Designing a minibinder against Buchnera aphidicola beta-hydroxyacyl-ACP dehydratase

Target, the dehydratase (possibly a single domain of it): MENFVTKNKKNIIKNDVLSLLPHKYPFIFIDKIIYCNNKNYIQTLKNVSLNDLFMHSHFVNNPIFPGVHILEVMSQSAYILLKKILLCDSTIFFPLVKIQNAIFKRCVYPGDQMIINTFLKFQRHGLFSFQSIVLIKSKVIAKALIFLMHKN

Starting minibinder, 77 residues: GLSARFGDYEIFVVPLDDGKYVILVIDKDDNAAVQVVVDPDKALSFTPESAESLFKLSDEEDRKKVLAAIKDFLKNR

Modelled complex:
Amino acid sequence: MENFVTKNKKNIIKNDVLSLLPHKYPFIFIDKIIYCNNKNYIQTLKNVSLNDLFMHSHFVNNPIFPGVHILEVMSQSAYILLKKILLCDSTIFFPLVKIQNAIFKRCVYPGDQMIINTFLKFQRHGLFSFQSIVLIKSKVIAKALIFLMHKN
Amino acid sequence: GLSARFGDYEIFVVPLDDGKYVILVIDKDDNAAVQVVVDPDKALSFTPESAESLFKLSDEEDRKKVLAAIKDFLKNR
Repeated sequence: MENFVTKNKKNIIKNDVLSLLPHKYPFIFIDKIIYCNNKNYIQTLKNVSLNDLFMHSHFVNNPIFPGVHILEVMSQSAYILLKKILLCDSTIFFPLVKIQNAIFKRCVYPGDQMIINTFLKFQRHGLFSFQSIVLIKSKVIAKALIFLMHKN
Repeated sequence: GLSARFGDYEIFVVPLDDGKYVILVIDKDDNAAVQVVVDPDKALSFTPESAESLFKLSDEEDRKKVLAAIKDFLKNR
């Protein structure tokens, strides 16, 4: 006899991310929150699989995780941090209004583990700016400034 | 305000809930990053030689400057 906890083990591991992002599967990229100080820093994790490429791309003979998906990973990390900063419920939406200074240094492949460091840079009149830096094995993969809006 | 550009490096020093700090050091070309979690009392006792092994910085003057910047952030926390 299998209990309900075993049935939902996968969802239990991701519950923090699922409750903090407005996205639905399969558009949620963040696998885990490693650290968060609930003020100005979050560190998240994304394991890149071949299935990620199949679900979001038609390029089957060159398995590179697309740069636009890396930007989405950064944006989801910033969104989680903003929800934690504001201590708000799931009914409030924070639109992405700007991406600035995006740099992609290295390709990302299936089997790679991305560590996403996201820092609140400033806030002004409901605009929140985040520096996001993506690492694989101590190499910078990508950087960008992510701007989210909170209108109240 | 958790970062400063210092010569050829950008340094982030971020407090965690347990009293430790994440220190992220990125070189000028965004080619390499070193990320460590440290106790602030231990970080204040670091030497230029500790900085070499911990941050993998090859240039001696860079090690001194990065370490001084980290200690300044930690002293003003």

The site spans several target strands and their adjoining loops. Binder strands 2 and 3 lay F12, V14, L16, V22, L24 and I26 over an aromatic and aliphatic patch that includes target Y35, Y41, F119 and I133. Beside it is a basic patch, target K105, R106 and K143, which meets binder E10 and the loop containing D29, D30 and N31. Binder strand 4 reaches target Q43, N117, L135 and S138.

All structures and binding effects here are computed predictions, not experimental observations. Each trial is compared with the parent sequence, the best design up to that point, and every replacement is in the binder.

1. What does D30H/A32L do in the binder loop? Result: The variant ranks lower and is dropped. D30 originally lies against target K105, V140 and K143, forming a salt bridge with K143, while A32 only grazes target S138 and V140. The variant cannot be placed reliably on the target. Losing the acid is a plausible cause, but the replacements are not tested separately.

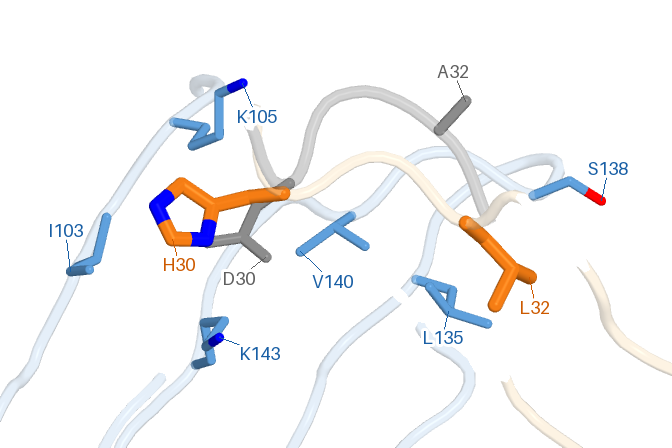
D30H/A32L near target K105, S138, V140 and K143, with old side chains gray, new ones orange and target residues blue. These views use one predicted model apiece and draw its polar contacts as dashes; some don't hold up in repeat predictions, and the text doesn't count them.

2. How does L2H, in strand 1, fare? Result: It ranks about the same, and the parent sequence stays. Leucine rests against target N40, whereas histidine finds no lasting partner, suggesting that this contact contributes little.

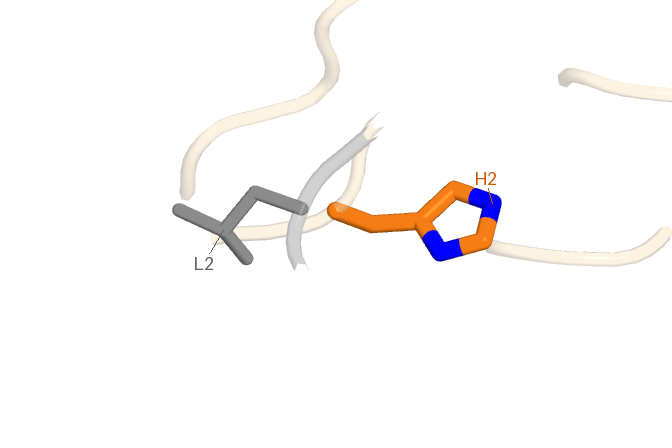
L2H, with the old binder overlaid on the new pose.

3. What follows from V14K in strand 2? Result: The ranking hardly moves, so V14 stays. Valine touches target Y41 and F119; lysine keeps only F119, presumably through its hydrocarbon stem. The binder shifts, losing the salt bridge from D30 to target K143 but bringing L16 against target N37 and I26 against target V140. Gains and losses may cancel.

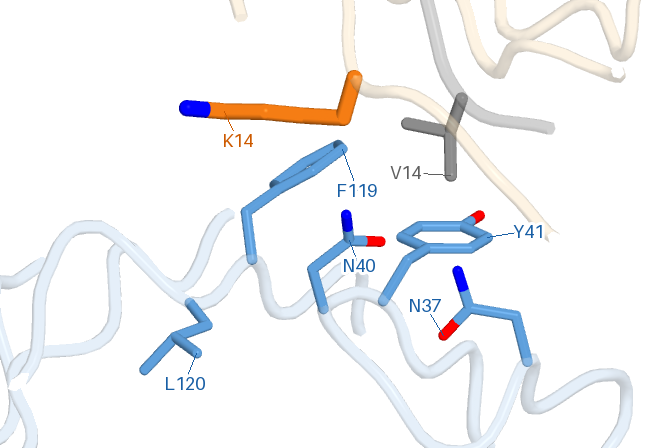
V14K with target N40, Y41 and F119.

4. Does V37Y, in strand 4, change the ranking? Result: It ranks roughly level and is not kept. Valine only brushes target Y35, while tyrosine rests against it and hydrogen-bonds to target Q43. These added contacts bring no evident benefit, for reasons that are unclear.

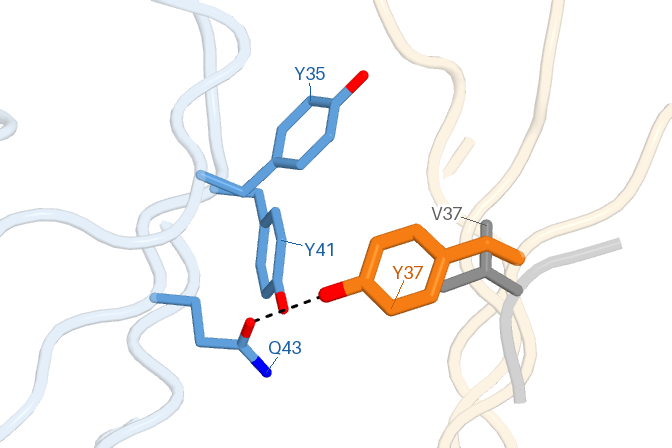
V37Y with target Y35, Y41 and Q43.

5. What is the effect of L2V? Result: The ranking is essentially unchanged, and L2 remains. The shorter valine just skims target N40 and L120. Elsewhere, binder F12 gains target Q131 and binder D30 loses target V140. As with histidine, position 2 appears tolerant.

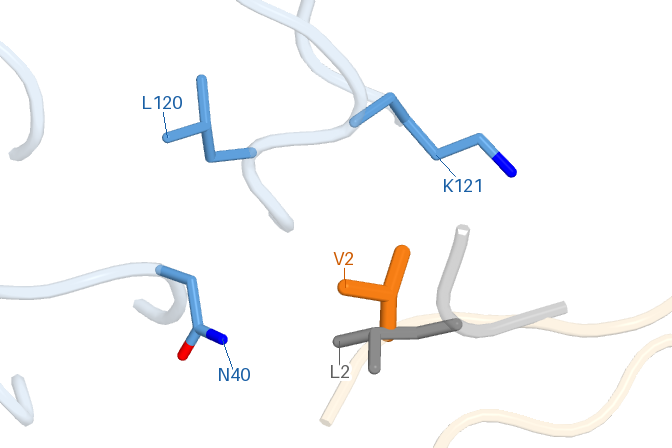
L2V with target N40, L120 and K121.

6. How does A33D, in strand 4, compare? Result: It ranks higher and becomes the parent sequence. Alanine sits against target L135 and shares a backbone hydrogen bond with target S138; aspartate has no persistent contact. The binder shifts, so that F12 reaches target Q131, L16 meets target N37 and D17 forms a salt bridge with target K39, although other contacts, including V14 with target Y41, disappear. Any benefit seems indirect, perhaps through this new placement.

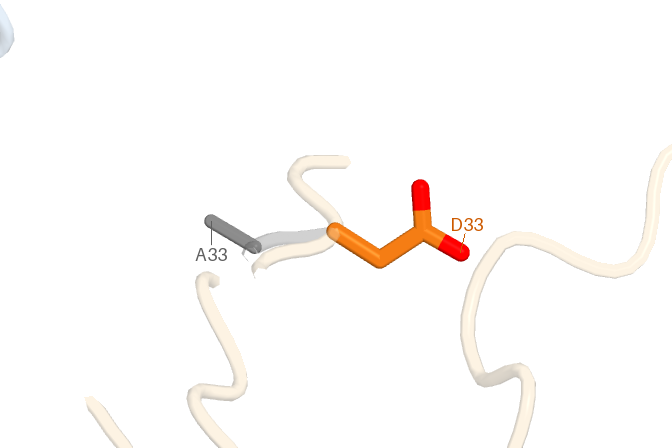
A33D, with the old binder overlaid on the new pose.

7. What happens with V22F/N31E/A32L, in strand 3 and the following loop? Result: This is expected to be a stronger binder, and all three replacements carry forward. F22 keeps valine's contact with target Y41, now with an aromatic ring. N31 hydrogen-bonds to target K139, whereas E31 forms salt bridges with target K105 and R106, a good charge match. L32 leans on target S138, giving up alanine's backbone bond to it and its contact with target L135. The pose shifts again, and binder D17 trades target K39 for hydrogen bonds to target Y35. No single replacement can be credited from this trial.

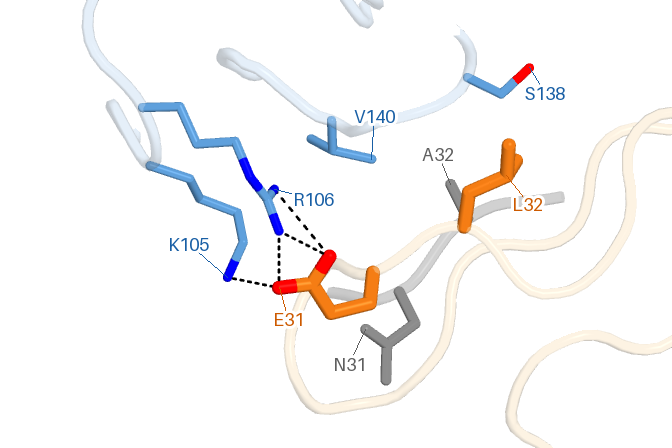
N31E/A32L near target K105, R106 and S138, with the old binder overlaid on the new pose.

8. Where does D30T/K56G/K65N rank? Result: It ranks far lower and is discarded. In the parent sequence, D30 touches target K105 and pairs with target K143, loop residue K56 grazes target S138, and K65 in helix 3 has no stable contact. No dependable pose emerges for the variant. Removing D30 is the likeliest cause, though either lysine could also matter.

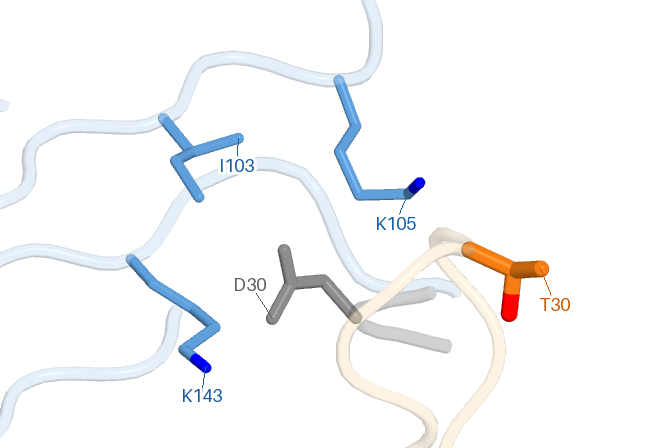
D30T near target I103, K105 and K143, with the variant overlaid on the earlier pose.

9. What does E31K do in the loop? Result: A weaker binder is expected, so E31 stays. Glutamate's salt bridges with target K105 and R106 vanish, and lysine makes no lasting contact in their place. A positive side chain is probably repelled by this basic patch.

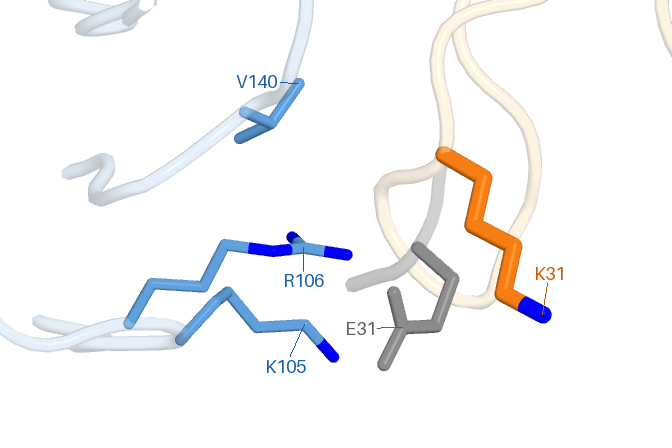
E31K with target K105, R106 and V140.

10. How does F22P, in strand 3, fare? Result: It ranks worse and is set aside. Phenylalanine lies against target Y41, but proline meets target L135 in a different pose. Proline lacks both the aromatic ring and a backbone NH for strand pairing, so it may disturb the binder's sheet as well as the interface.

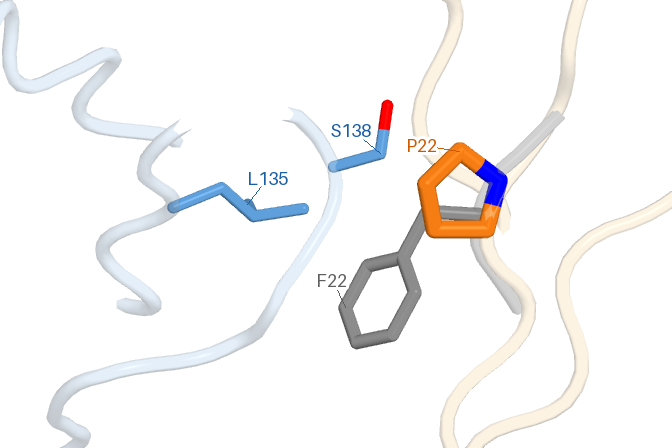
F22P near target L135 and S138, with the old binder overlaid on the new pose.

11. What follows from P15E in strand 2? Result: The design ranks better and is the new parent sequence. Proline by now only brushes target Y35 and N37, while E15 hydrogen-bonds to N37 through its backbone. The gain may therefore reflect a more regular strand rather than the added charge.

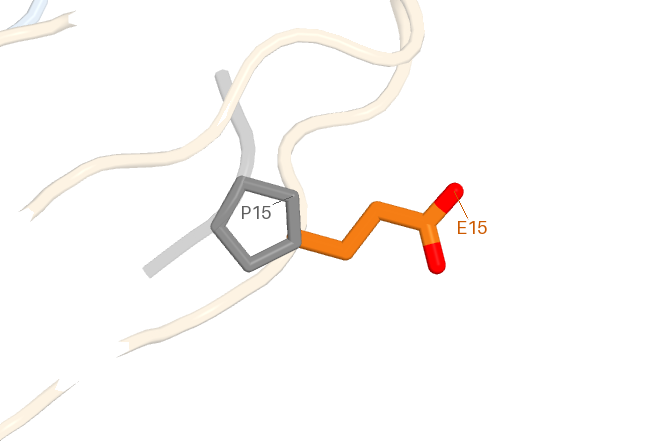
A close view of P15E.

12. What is the effect of L16Q/F22I, in strands 2 and 3? Result: A much weaker binder is predicted, and neither replacement is kept. L16 rests on target Y35, and F22 on target V5, Y41 and F119. After a shift in pose, Q16 hydrogen-bonds to target S138 and I22 meets target L135 and S138. Binder D17 and D29 lose their backbone bonds to target Y35 and K105, respectively. The original pair probably holds the binder on the aromatic patch, though their shares cannot be separated.

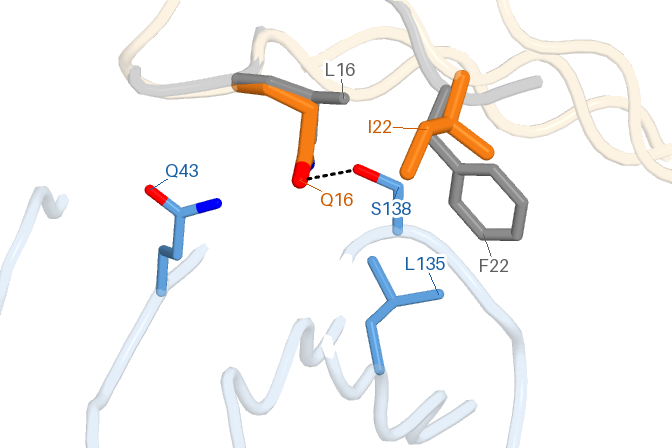
L16Q/F22I near target Q43, L135 and S138, with the old binder overlaid on the new pose.

13. How does D17N/I26L compare? Result: It ranks higher, and both replacements enter the parent sequence. Loop residue N17 preserves aspartate's hydrogen bonds to target Y35, nestles against Y35 and N37, and bonds to the backbone of target C36. Its amide can donate hydrogen bonds as well as accept them, which may suit this spot. In strand 3, L26 touches target I133 as isoleucine does. Binder V14 also gains target N40, and binder L24 gains target N117. The contacts point toward N17, but its effect is not isolated.

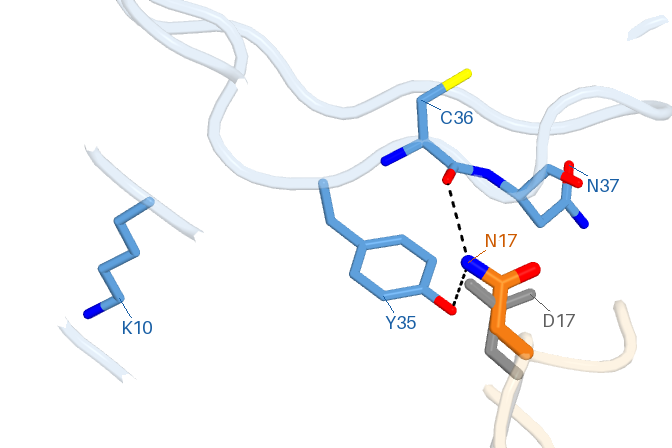
D17N with target Y35, C36 and N37.

14. What happens with D33A/D39S/N76E, in strand 4, a loop and helix 3? Result: The variant ranks far worse and is dropped. None of these positions holds a steady target contact before or after. Binder N17 loses its bond to target C36 and V14 loses target N40, while F22 gains target N117. These modest changes hardly explain so large a fall. Undoing trial 6 may contribute, as may effects on the binder's own fold.

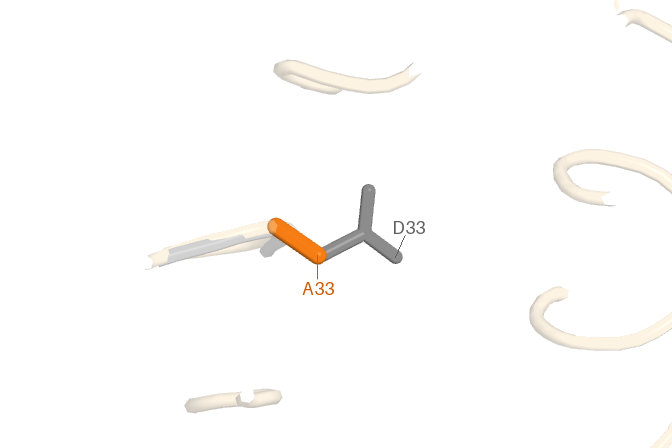
A close view of D33A.

15. Where does L26K/D30M rank? Result: Far lower, leaving the parent sequence unchanged. L26 covers target I133 and D30 pairs with target K143, but the variant has no trustworthy pose. Placing a charge against a hydrophobic residue and removing an acid from the basic patch could each be costly.

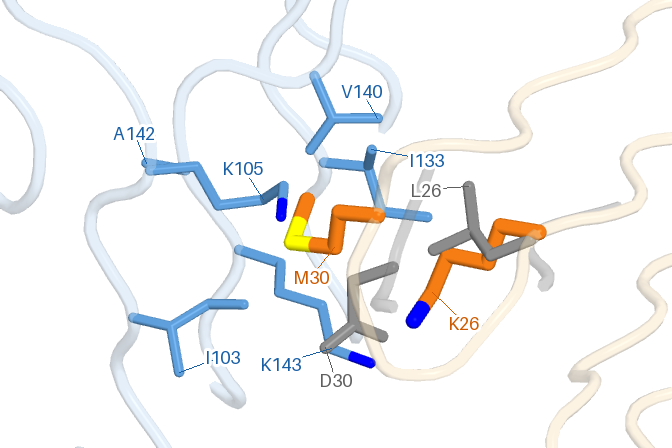
L26K/D30M near target K105, I133 and K143, with the variant overlaid on the earlier pose.

16. What does D30T do alone? Result: It is expected to be a much weaker binder, and D30 is retained. Aspartate lies against target K105 and K143 and forms a salt bridge with the latter; neutral threonine holds neither. Binder V14, N17 and L24 also lose contacts with target N40, C36 and N117, respectively. This replacement suffices for a large drop, supporting the inference that losing D30 also hurts in trials 1, 8 and 15.

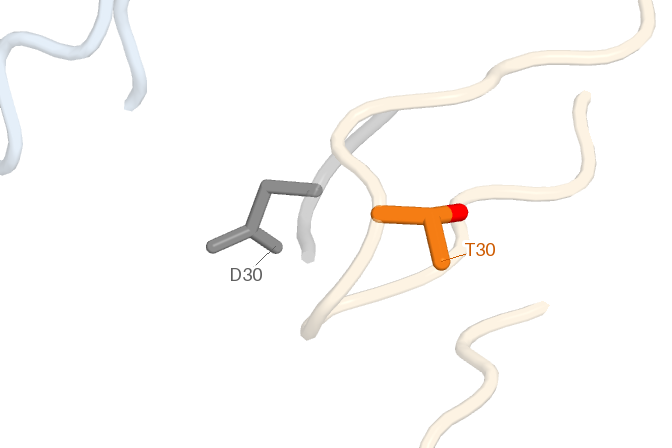
D30T, with the old binder overlaid on the new pose.

The best design comes from trial 13 and carries P15E/D17N/V22F/I26L/N31E/A32L/A33D. It ranks far higher than the start, and its interface is predicted with confidence.

Final sequence: GLSARFGDYEIFVVELNDGKYFILVLDKDDELDVQVVVDPDKALSFTPESAESLFKLSDEEDRKKVLAAIKDFLKNR

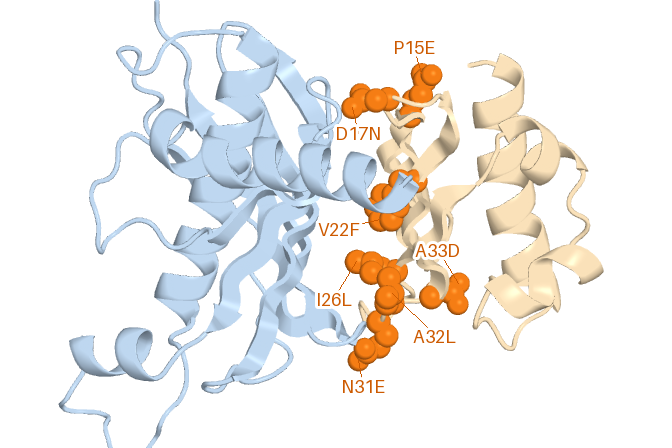
The final complex, with the target pale blue, the binder pale orange and side chains that differ from the start as orange spheres.

The predictions favor a hydrophobic sheet face beside an acidic loop. On the sheet, binder F12, V14, L16, F22, L24 and L26 cover target Y35, Y41, F119 and I133, with an aromatic ring at 22 and leucines at 16 and 26 in the best combination. At its edge, glutamate is preferred to proline at binder position 15, and N17 supplies hydrogen bonds to target Y35 and C36.

In the loop, single replacements support aspartate at 30, facing target K143, and glutamate at 31, facing target K105 and R106. Aspartate is also favored over alanine at binder position 33, despite having no steady target contact. Positions 2, 14 and 37 tolerate the replacements tried without gaining from them. The predictions argue against a neutral residue at 30, lysine at 31 and proline at 22, and, less certainly because they come in combinations, against polar or charged residues at 16 and 26.